The target is an archease domain-containing protein from bacteria, and the binder is a three-helix miniprotein of 73 residues. All the structures and binding outcomes below are computed, and none has been measured in a laboratory.

Target sequence: MPGSYKFIDHTADIACEISGDTIDELFTAASEAWRSSVVDETNYCEIETKTIELESFSKEQLLVDFLNELNFLLFTRKWLFNLIVDISITKKNGEWEIKAEIEGMPLSSEIKLKQEIKAITFHQMEIEKKGNKYSTLLVFDI

Starting binder: MDELLREFDELLEEAKKVAKDPDSYRYIKDLIESILRDVEHYKKEGTEDEEYIIKYIRQRIRFLRRLIERLKD

Co-folded model of the target and the binder:
């Protein structure tokens, strides 16, 4: 089943509960939460694909780094992520690795951003498994 | 630990030199500040040993160094 996300009240930042039946689905749902917090639904034109490859010592840090990569592309390359085409998350030699094919488009002046996310933070994040479901709480620093 | 934390100052200065626009520099600056807040929380809570905190910091530096290098493109 696809993962899901739910925004919750937070004083100065954006907080979002993320869940999925697999780690891959959890990451996919987190990317959708990031996109939803950045832009309202928009028509994507001139779609491009990019590959993201990252590694980290934990799955939690890998998620943070992945979302920060989407944020980097937006603010430094003016490229707006849309969705994940393919994703693979594996643990190899004590490290967690992601290879993701993503699609998006160049940011145009017609696209209105909802807010600027300064960073996705690792603090207080743990990916928990209850039964067959992974879940976490993400905080986007604005 | 102090030597590792000084590396964030060096990364920030490098980002200032290579960023092609103020938004790119500000993004790196904000990200570094967020990471440093996380480091301070780990140190104050005392829930993690020093080896873990050092490993965390080194990985953050490696991640930032890659991002800053990409600003040159």
């Amino acid at each position: 089943m696809p993962g899901s996300y739910k925004f919750i009240d937070h004083t100065a930042d954006i907080a979002c509960e993320i869940s999925g039946d697999t780690i891959d689905e959890l990451f996919t749902a987190a990317s959708e939460a990031w996109r939803s917090s950045v832009v309202d639904e928009t028509n994507y034109c001139e779609i491009e694909t990019k590959t993201i490859e990252l590694e980290s010592f934990s799955k939690e840090q890998l998620l943070v780094d992945f979302l920060n990569e989407l944020n980097f592309l937006l603010f430094t390359r003016k490229w707006l992520f849309n969705l994940i085409v393919d994703i693979s998350i594996t643990k190899k030699n004590g490290e967690w690795e992601i290879k993701a094919e993503i699609e998006g488009m160049p940011l145009s002046s017609e696209i209105k951003l909802k807010q600027e996310i300064k960073a996705i933070t690792f603090h207080q994040m743990e990916i928990e498994k209850k039964g067959n479901k992974y879940s976490t709480l993400l905080v986007f620093d604005i | 630990m102090d030597e590792l934390l000084r590396e964030f100052d060096e990364l920030l200065e490098e980002a200032k030199k290579v960023a092609k626009d103020p938004d790119s520099y500000r993004y790196i600056k904000d990200l570094i500040e967020s990471i440093l807040r996380d480091v301070e929380h780990y140190k104050k809570e005392g829930t993690e040993d020093e080896e873990y905190i050092i490993k965390y910091i080194r990985q953050r530096i490696r991640f930032l160094r890659r991002l800053i290098e990409r600003l040159k493109d």

The site poses a mixed chemical problem. The target offers aromatic rings (F57, F72, F75) set among acidic side chains (E55, D65, E69, E95, E116, D141) and a few basic ones (R77, K78, K118). A binder must cover the rings with nonpolar surface, answer the acids with positive charge or hydrogen bonds, and avoid setting like charges together. Helices 2 and 3 of the binder do this work. Each design below changes the best design so far; how does each change fare?

### Design 1: R37K

On helix 2, the binder's R37 forms a salt bridge with the target's D141. What happens if lysine, also positively charged, takes its place?

Prediction: R37K is predicted to bind about as well as the starting design, which remains the best design so far. K37 makes only slight contact with D141. The positive charge is kept, which may be why the weaker contact costs little.

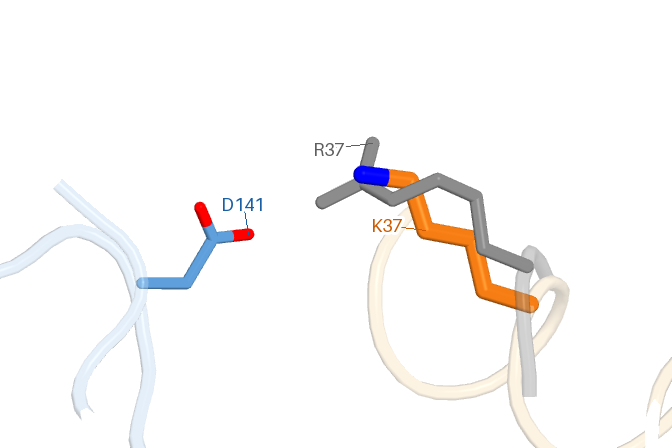
Close-up of R37K with the target's D141; the old side chain is gray, the new one orange and the target blue. The close-ups each come from a single predicted structure, whose polar contacts are dashed; the text goes by what most predictions agree on, which may be fewer bonds.

### Design 2: Q59N

Q59, on the binder's helix 3, lies against the target's S56 and F57. Does asparagine, with the same amide on a shorter side chain, serve better or worse here?

Prediction: Q59N is predicted to bind better, and becomes the best design so far. N59 keeps F57 but loses S56. Elsewhere, the binder's R62 gains a salt bridge with the target's E95, while H41 lets go of H123. The new salt bridge may contribute to the gain, since it pairs opposite charges.

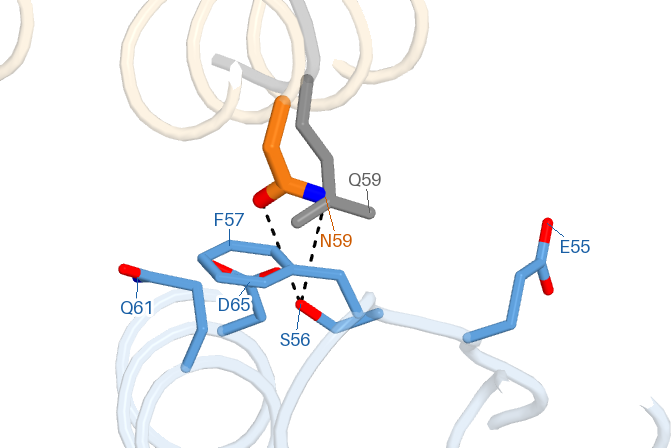
Close-up of Q59N with the target's E55, S56, F57, Q61 and D65.

### Design 3: Y27F

Y27 on helix 2 hydrogen-bonds to the backbone of the target's N68 and lies against N71, F72, F75 and T76. Phenylalanine keeps the ring but drops the hydroxyl. Is that hydroxyl worth having?

Prediction: the mutation is predicted to bind better, so Y27F joins Q59N in the best design so far. F27 still covers N71, F72 and T76, but loses the hydrogen bond and the contact with F75. The contact list alone would not suggest a gain; one inference is that a wholly nonpolar ring suits this partly aromatic surface.

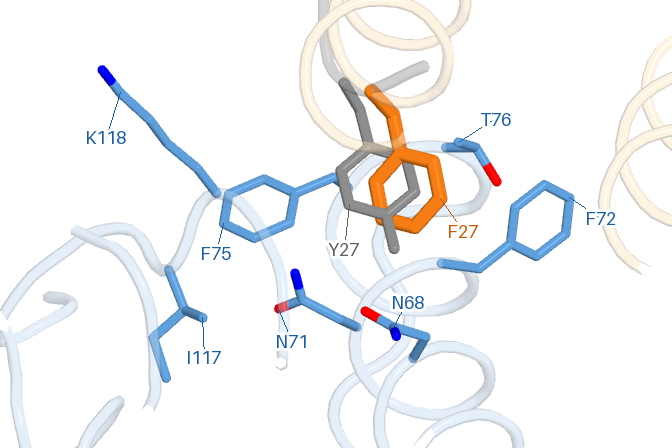
Close-up of Y27F with the target's N68, N71, F72, F75, T76, I117 and K118.

### Design 4: H41A

H41, on helix 2, has only a glancing contact with the target's Q124. What does trimming it to alanine do?

Prediction: H41A is predicted to bind about equally well, and is not carried forward. A41 has the same slight contact with Q124. With so little at stake here, a small outcome is unsurprising.

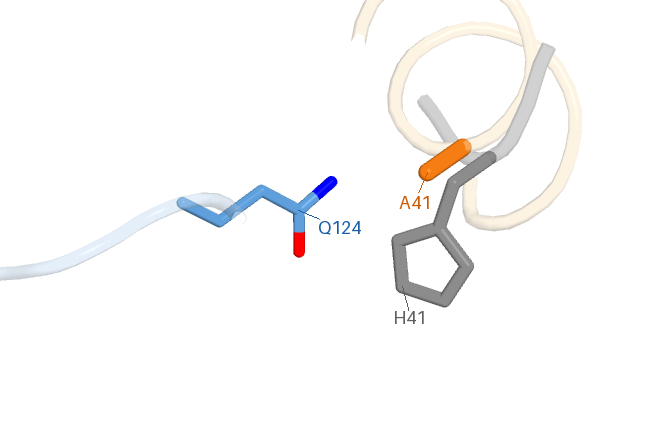
Close-up of H41A with the target's Q124.

### Design 5: R66K

On helix 3, R66 pairs with the target's E55 in a salt bridge. Can lysine do the same job?

Prediction: there is no real difference in predicted binding, and the best design so far stands. K66 also forms the salt bridge with E55, so the likely reason is that the positive charge matters more than which residue carries it.

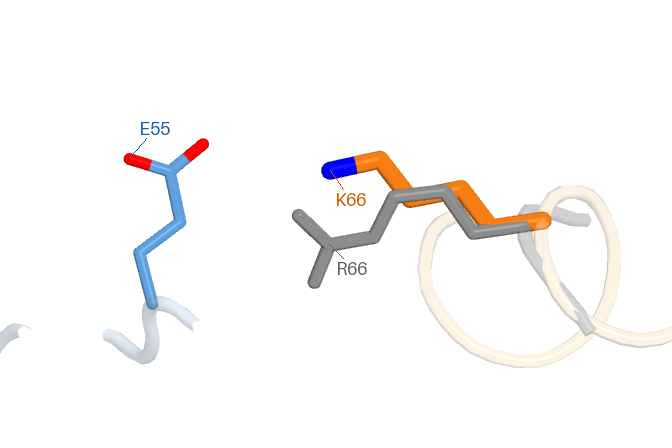
Close-up of R66K with the target's E55.

### Design 6: S34K

S34 on helix 2 sits lightly beside the target's A119, T121 and D141. Would a long, positively charged lysine make more of this spot, given the acid nearby?

Prediction: S34K is predicted to bind worse, and is dropped. K34 does touch A119, T121 and D141 more fully, yet no salt bridge with D141 appears. The contacts don't explain the loss; the greater size of lysine is one possible cause.

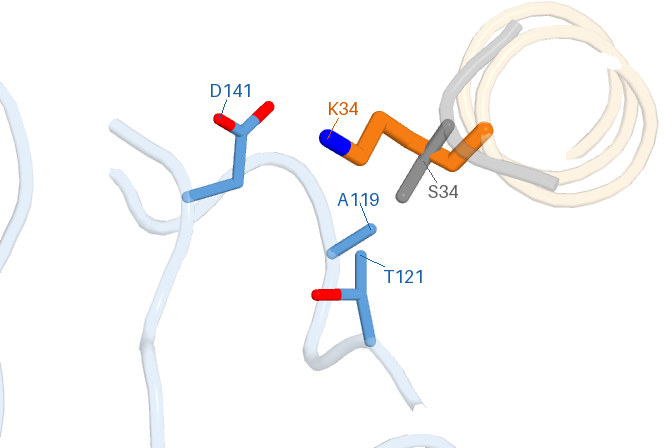
Close-up of S34K with the target's A119, T121 and D141.

### Design 7: F63L

F63, on helix 3, rests against the target's D65 and N68. Does the position need an aromatic ring, or will leucine do?

Prediction: F63L is predicted to bind about the same, so F63 stays in the best design so far. L63 keeps only a light touch on D65 and loses N68. Both neighbors are polar, which may be why losing the ring matters little.

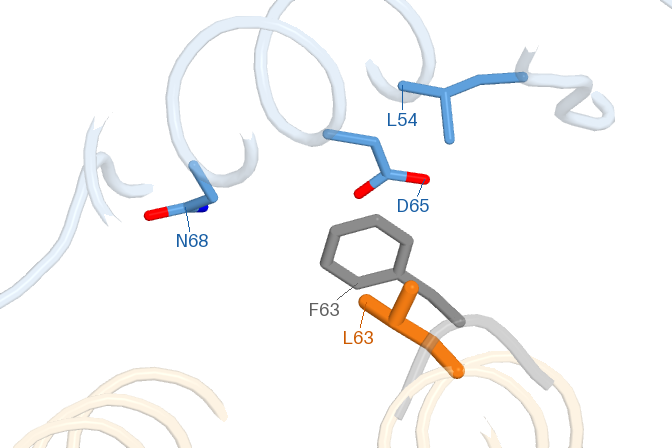
Close-up of F63L with the target's L54, D65 and N68.

### Design 8: S24Y

The small S24, on helix 2, sits against the target's T76. Could a tyrosine here reach more of the surface?

Prediction: S24Y is predicted to bind far worse, and is rejected. Y24 keeps T76 and gains a hydrogen bond to the backbone of the target's F75. Yet D23 loses its salt bridge with K78, F27 loses T76 and F63 loses N68. The bulky ring probably disturbs its neighbors by more than its own contacts repay.

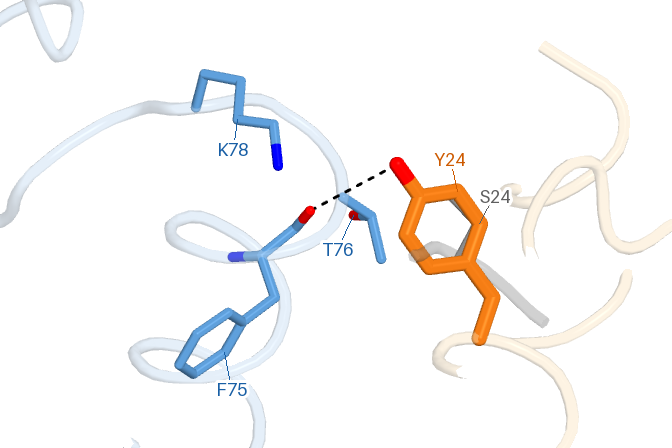
Close-up of S24Y with the target's F75, T76 and K78.

### Design 9: F27W + L31Q + Y52R + R60L

Four mutations come together. On helix 2, F27 covers the target's N71, F72 and T76, and L31 lies near N68 and A119. On helix 3, Y52 grazes F122 and R60 has a salt bridge with D65. What is the combined effect?

Prediction: the set is predicted to bind far worse, and none of it is kept. W27 adds F75, Q31 hydrogen-bonds to the backbone of K118, and R52 gains a salt bridge with the target's E126. L60, however, finds no steady partner. Losing the charge pair with D65 may hurt, but four joint changes cannot be told apart.

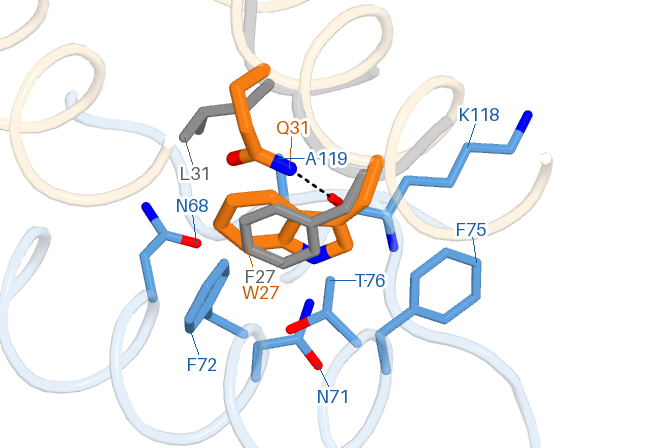
Close-up of F27W and L31Q with the target's N68, N71, F72, F75, T76, K118 and A119.

### Design 10: E45L

E45, toward the end of helix 2, makes marginal contact with the target's Q124. Does swapping its negative charge for a nonpolar side chain matter?

Prediction: E45L is predicted to bind about as well, leaving the best design so far unchanged. L45 touches Q124 just as slightly, so the position probably lies too far out for its chemistry to count for much.

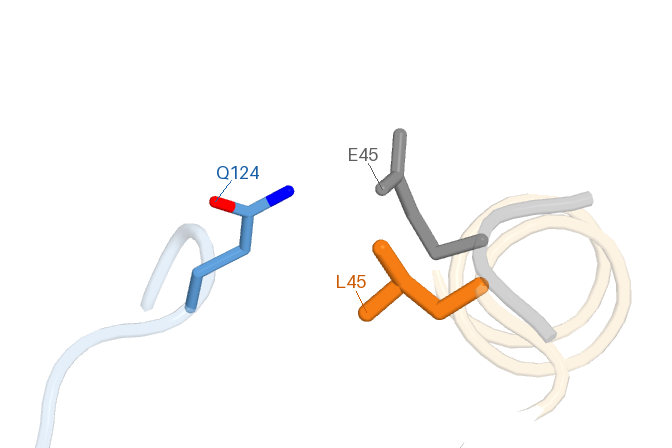
Close-up of E45L with the target's Q124.

### Design 11: Y42W

Y42, on helix 2, stacks up against the target's F122. Does a larger aromatic residue help?

Prediction: Y42W is predicted to bind about equally, and Y42 is retained. W42 keeps F122 and adds Q124, but the binder's F63 loses N68. The larger ring reaches further, with no clear net benefit.

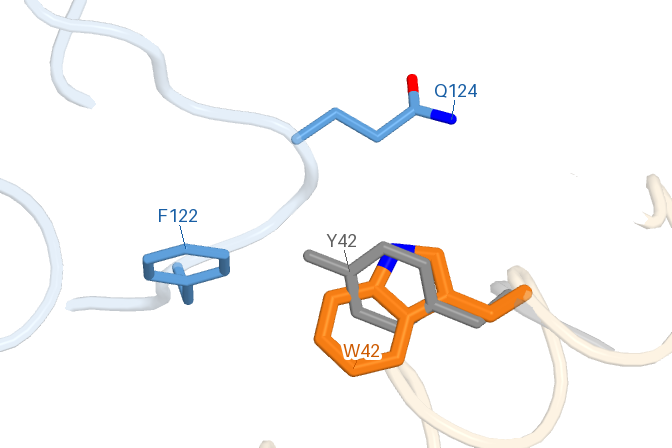
Close-up of Y42W with the target's F122 and Q124.

### Design 12: E7K + F27Y + N59Q + R62K

This design restores Y27 and Q59 and adds two changes. F27 covers N71, F72 and T76, N59 meets F57, and R62 has a salt bridge with E95; E7, on helix 1, has no steady target contact. What follows?

Prediction: the combination is predicted to bind far worse, and is discarded. Y27 recovers its hydrogen bond to the N68 backbone and its contact with F75, and Q59 still meets F57. K62 only brushes E55 and loses the E95 salt bridge. That loss may add to the cost of the two reversals, but the shares cannot be separated.

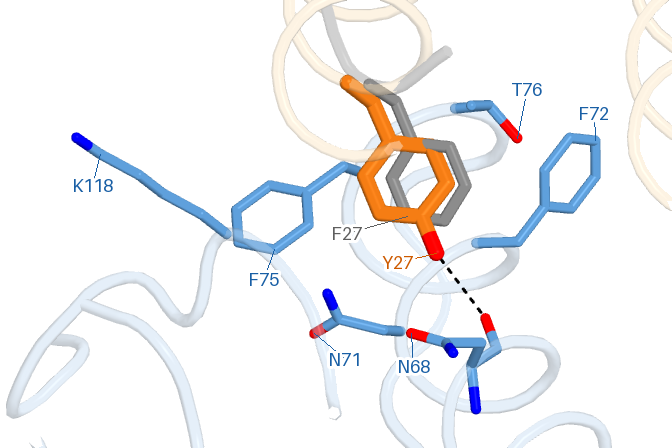
Close-up of F27Y with the target's N68, N71, F72, F75, T76 and K118.

### Design 13: D38T + K55I + R60Q + R70Q

On helix 2, D38 has light contacts with T121, F122 and H123. On helix 3, K55 lies on F57, R60 has a salt bridge with D65, and R70 has one with E69, covers F72 and sits near the like-charged R77. Three charged residues become polar and one becomes nonpolar. Is that a good trade?

Prediction: the set is predicted to bind better, and all four mutations enter the best design so far. T38 has no steady contact, I55 stays on F57, Q60 hydrogen-bonds to Q61, and Q70 hydrogen-bonds to E69 while still covering F72. Removing the like charge near R77 may help, though no single mutation can claim the gain.

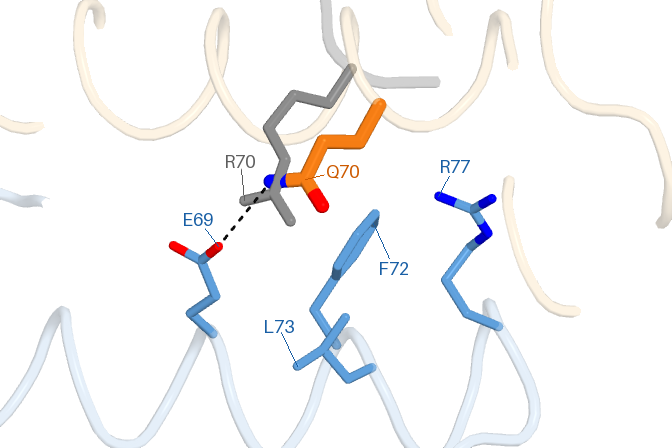
Close-up of R70Q with the target's E69, F72, L73 and R77.

### Design 14: S34A

S34 again has slight contact with the target's A119 and T121. What if it loses its hydroxyl and stays small?

Prediction: S34A is predicted to bind about the same, and S34 remains. A34 has the same light contacts. Together with the weaker S34K, this suggests that small size matters more here than the hydroxyl.

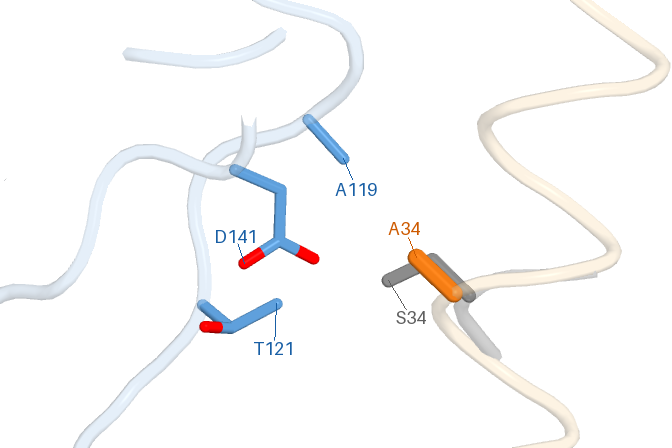
Close-up of S34A with the target's A119, T121 and D141.

### Design 15: K16R + Y52F + Y56F + D73Q

K16, on helix 1, has no steady target contact. On helix 3, Y52 meets F57 and Y56 meets F57 and Q61, while D73, at the chain end, only grazes R77. Are the two tyrosine hydroxyls needed?

Prediction: no clear change in binding is predicted, and the set is set aside. F52 and F56 keep all their predecessors' contacts, which suggests that the rings do the work.

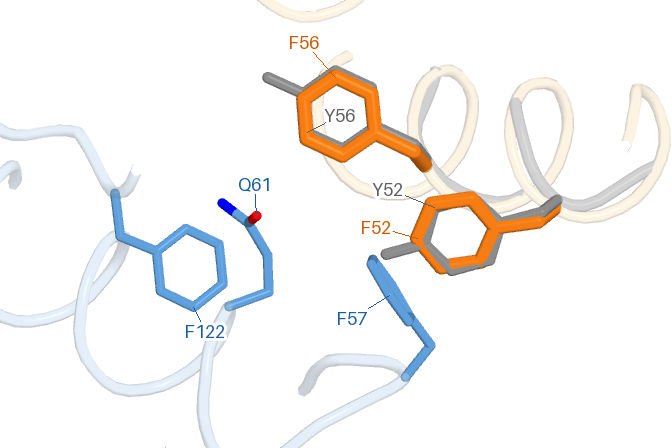
Close-up of Y56F and Y52F with the target's F57, Q61 and F122.

### Design 16: F27Y + Y52R + R62I + L71I

F27 covers N71, F72 and T76; Y52 rests on F57; R62 has salt bridges with both E55 and E95; L71 lies on F72. How do these four replacements fare together?

Prediction: they are predicted to bind far worse, and are not carried forward. Y27 gains several hydrogen bonds, and I71 keeps F72. But R52 leaves F57, and I62 has no steady contact. Isoleucine cannot pair with acids, so losing both salt bridges is a plausible part of the harm, though not an isolated one.

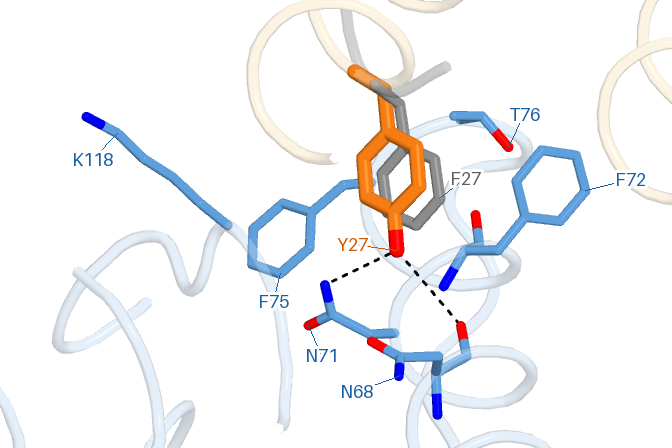
Close-up of F27Y with the target's N68, N71, F72, F75, T76 and K118.

### Design 17: Q70M

Q70, on helix 3, hydrogen-bonds to the target's E69 and covers F72, while its backbone hydrogen-bonds to R77. Can methionine replace it?

Prediction: Q70M is predicted to bind about as well, and Q70 stays. M70 loses the E69 hydrogen bond but keeps F72 and the backbone bond to R77. The retained nonpolar contact may offset the lost polar one.

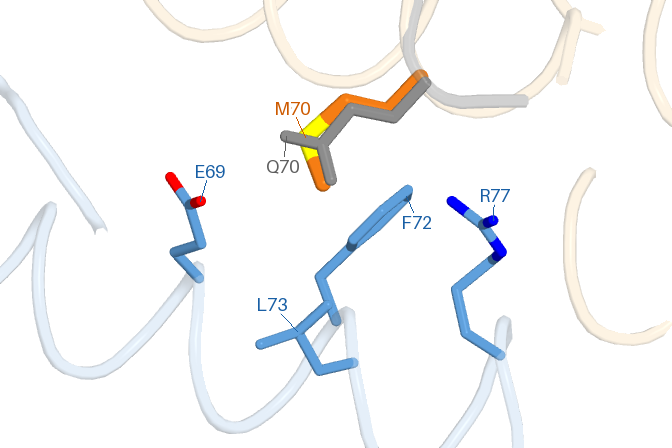
Close-up of Q70M with the target's E69, F72, L73 and R77.

### Design 18: R37Y + Y42W + I55T + Q60R

R37 has its salt bridge with D141, Y42 now has no steady contact, I55 lies on F57, and Q60 hydrogen-bonds to Q61. What does changing all four do?

Prediction: the set is predicted to bind far worse, and is rejected. Y37 and W42 find no steady partner, T55 still meets F57, and R60 regains a salt bridge with D65. Uncharged Y37 cannot replace the charge pair with D141, which may explain part of the loss.

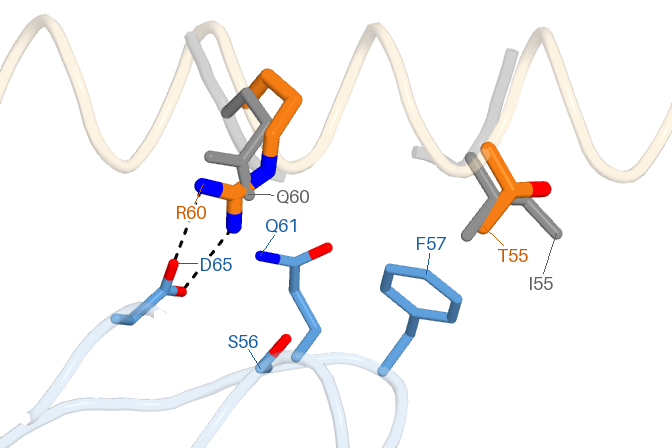
Close-up of Q60R and I55T with the target's S56, F57, Q61 and D65.

### What this target wants

The best design overall carries Y27F, D38T, K55I, Q59N, R60Q and R70Q, and is predicted to bind far better than the starting design.

Final binder: MDELLREFDELLEEAKKVAKDPDSYRFIKDLIESILRTVEHYKKEGTEDEEYIIIYIRNQIRFLRRLIEQLKD

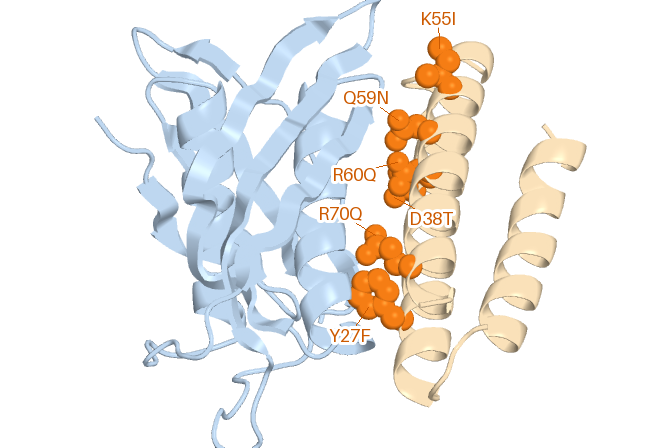
The whole final complex, with the target pale blue, the binder pale orange and the side chains that differ from the start shown as orange spheres.

On helix 2, the predictions favor phenylalanine at 27, against the target's N71, F72 and T76; tyrosine there is weaker despite its extra hydrogen bond. Position 24 should stay small, since tyrosine is predicted to do great harm, and 34 accepts serine or alanine but not lysine. A positive charge at 37 suits D141, and either arginine or lysine will do.

On helix 3, asparagine is favored over glutamine at 59. Aromatic rings suit 52 and 56, beside F57; arginine at 52 appears only in two poor combinations. Isoleucine at 55 and glutamine at 60 arrived in a successful group, so their separate value is uncertain. Arginine at 62 faces E55 and E95, and both designs that replace it do badly, though alongside other changes. Position 66 wants a positive charge, 63 accepts phenylalanine or leucine, and 70 accepts glutamine or methionine over F72.

Changes at the margin, at 41, 42 and 45, make little predicted difference on their own. The main things to avoid are bulk where the fit is close and the loss of positive charge facing the target's acids. More contacts do not guarantee a better prediction: S34K and S24Y both gain some and still fall behind.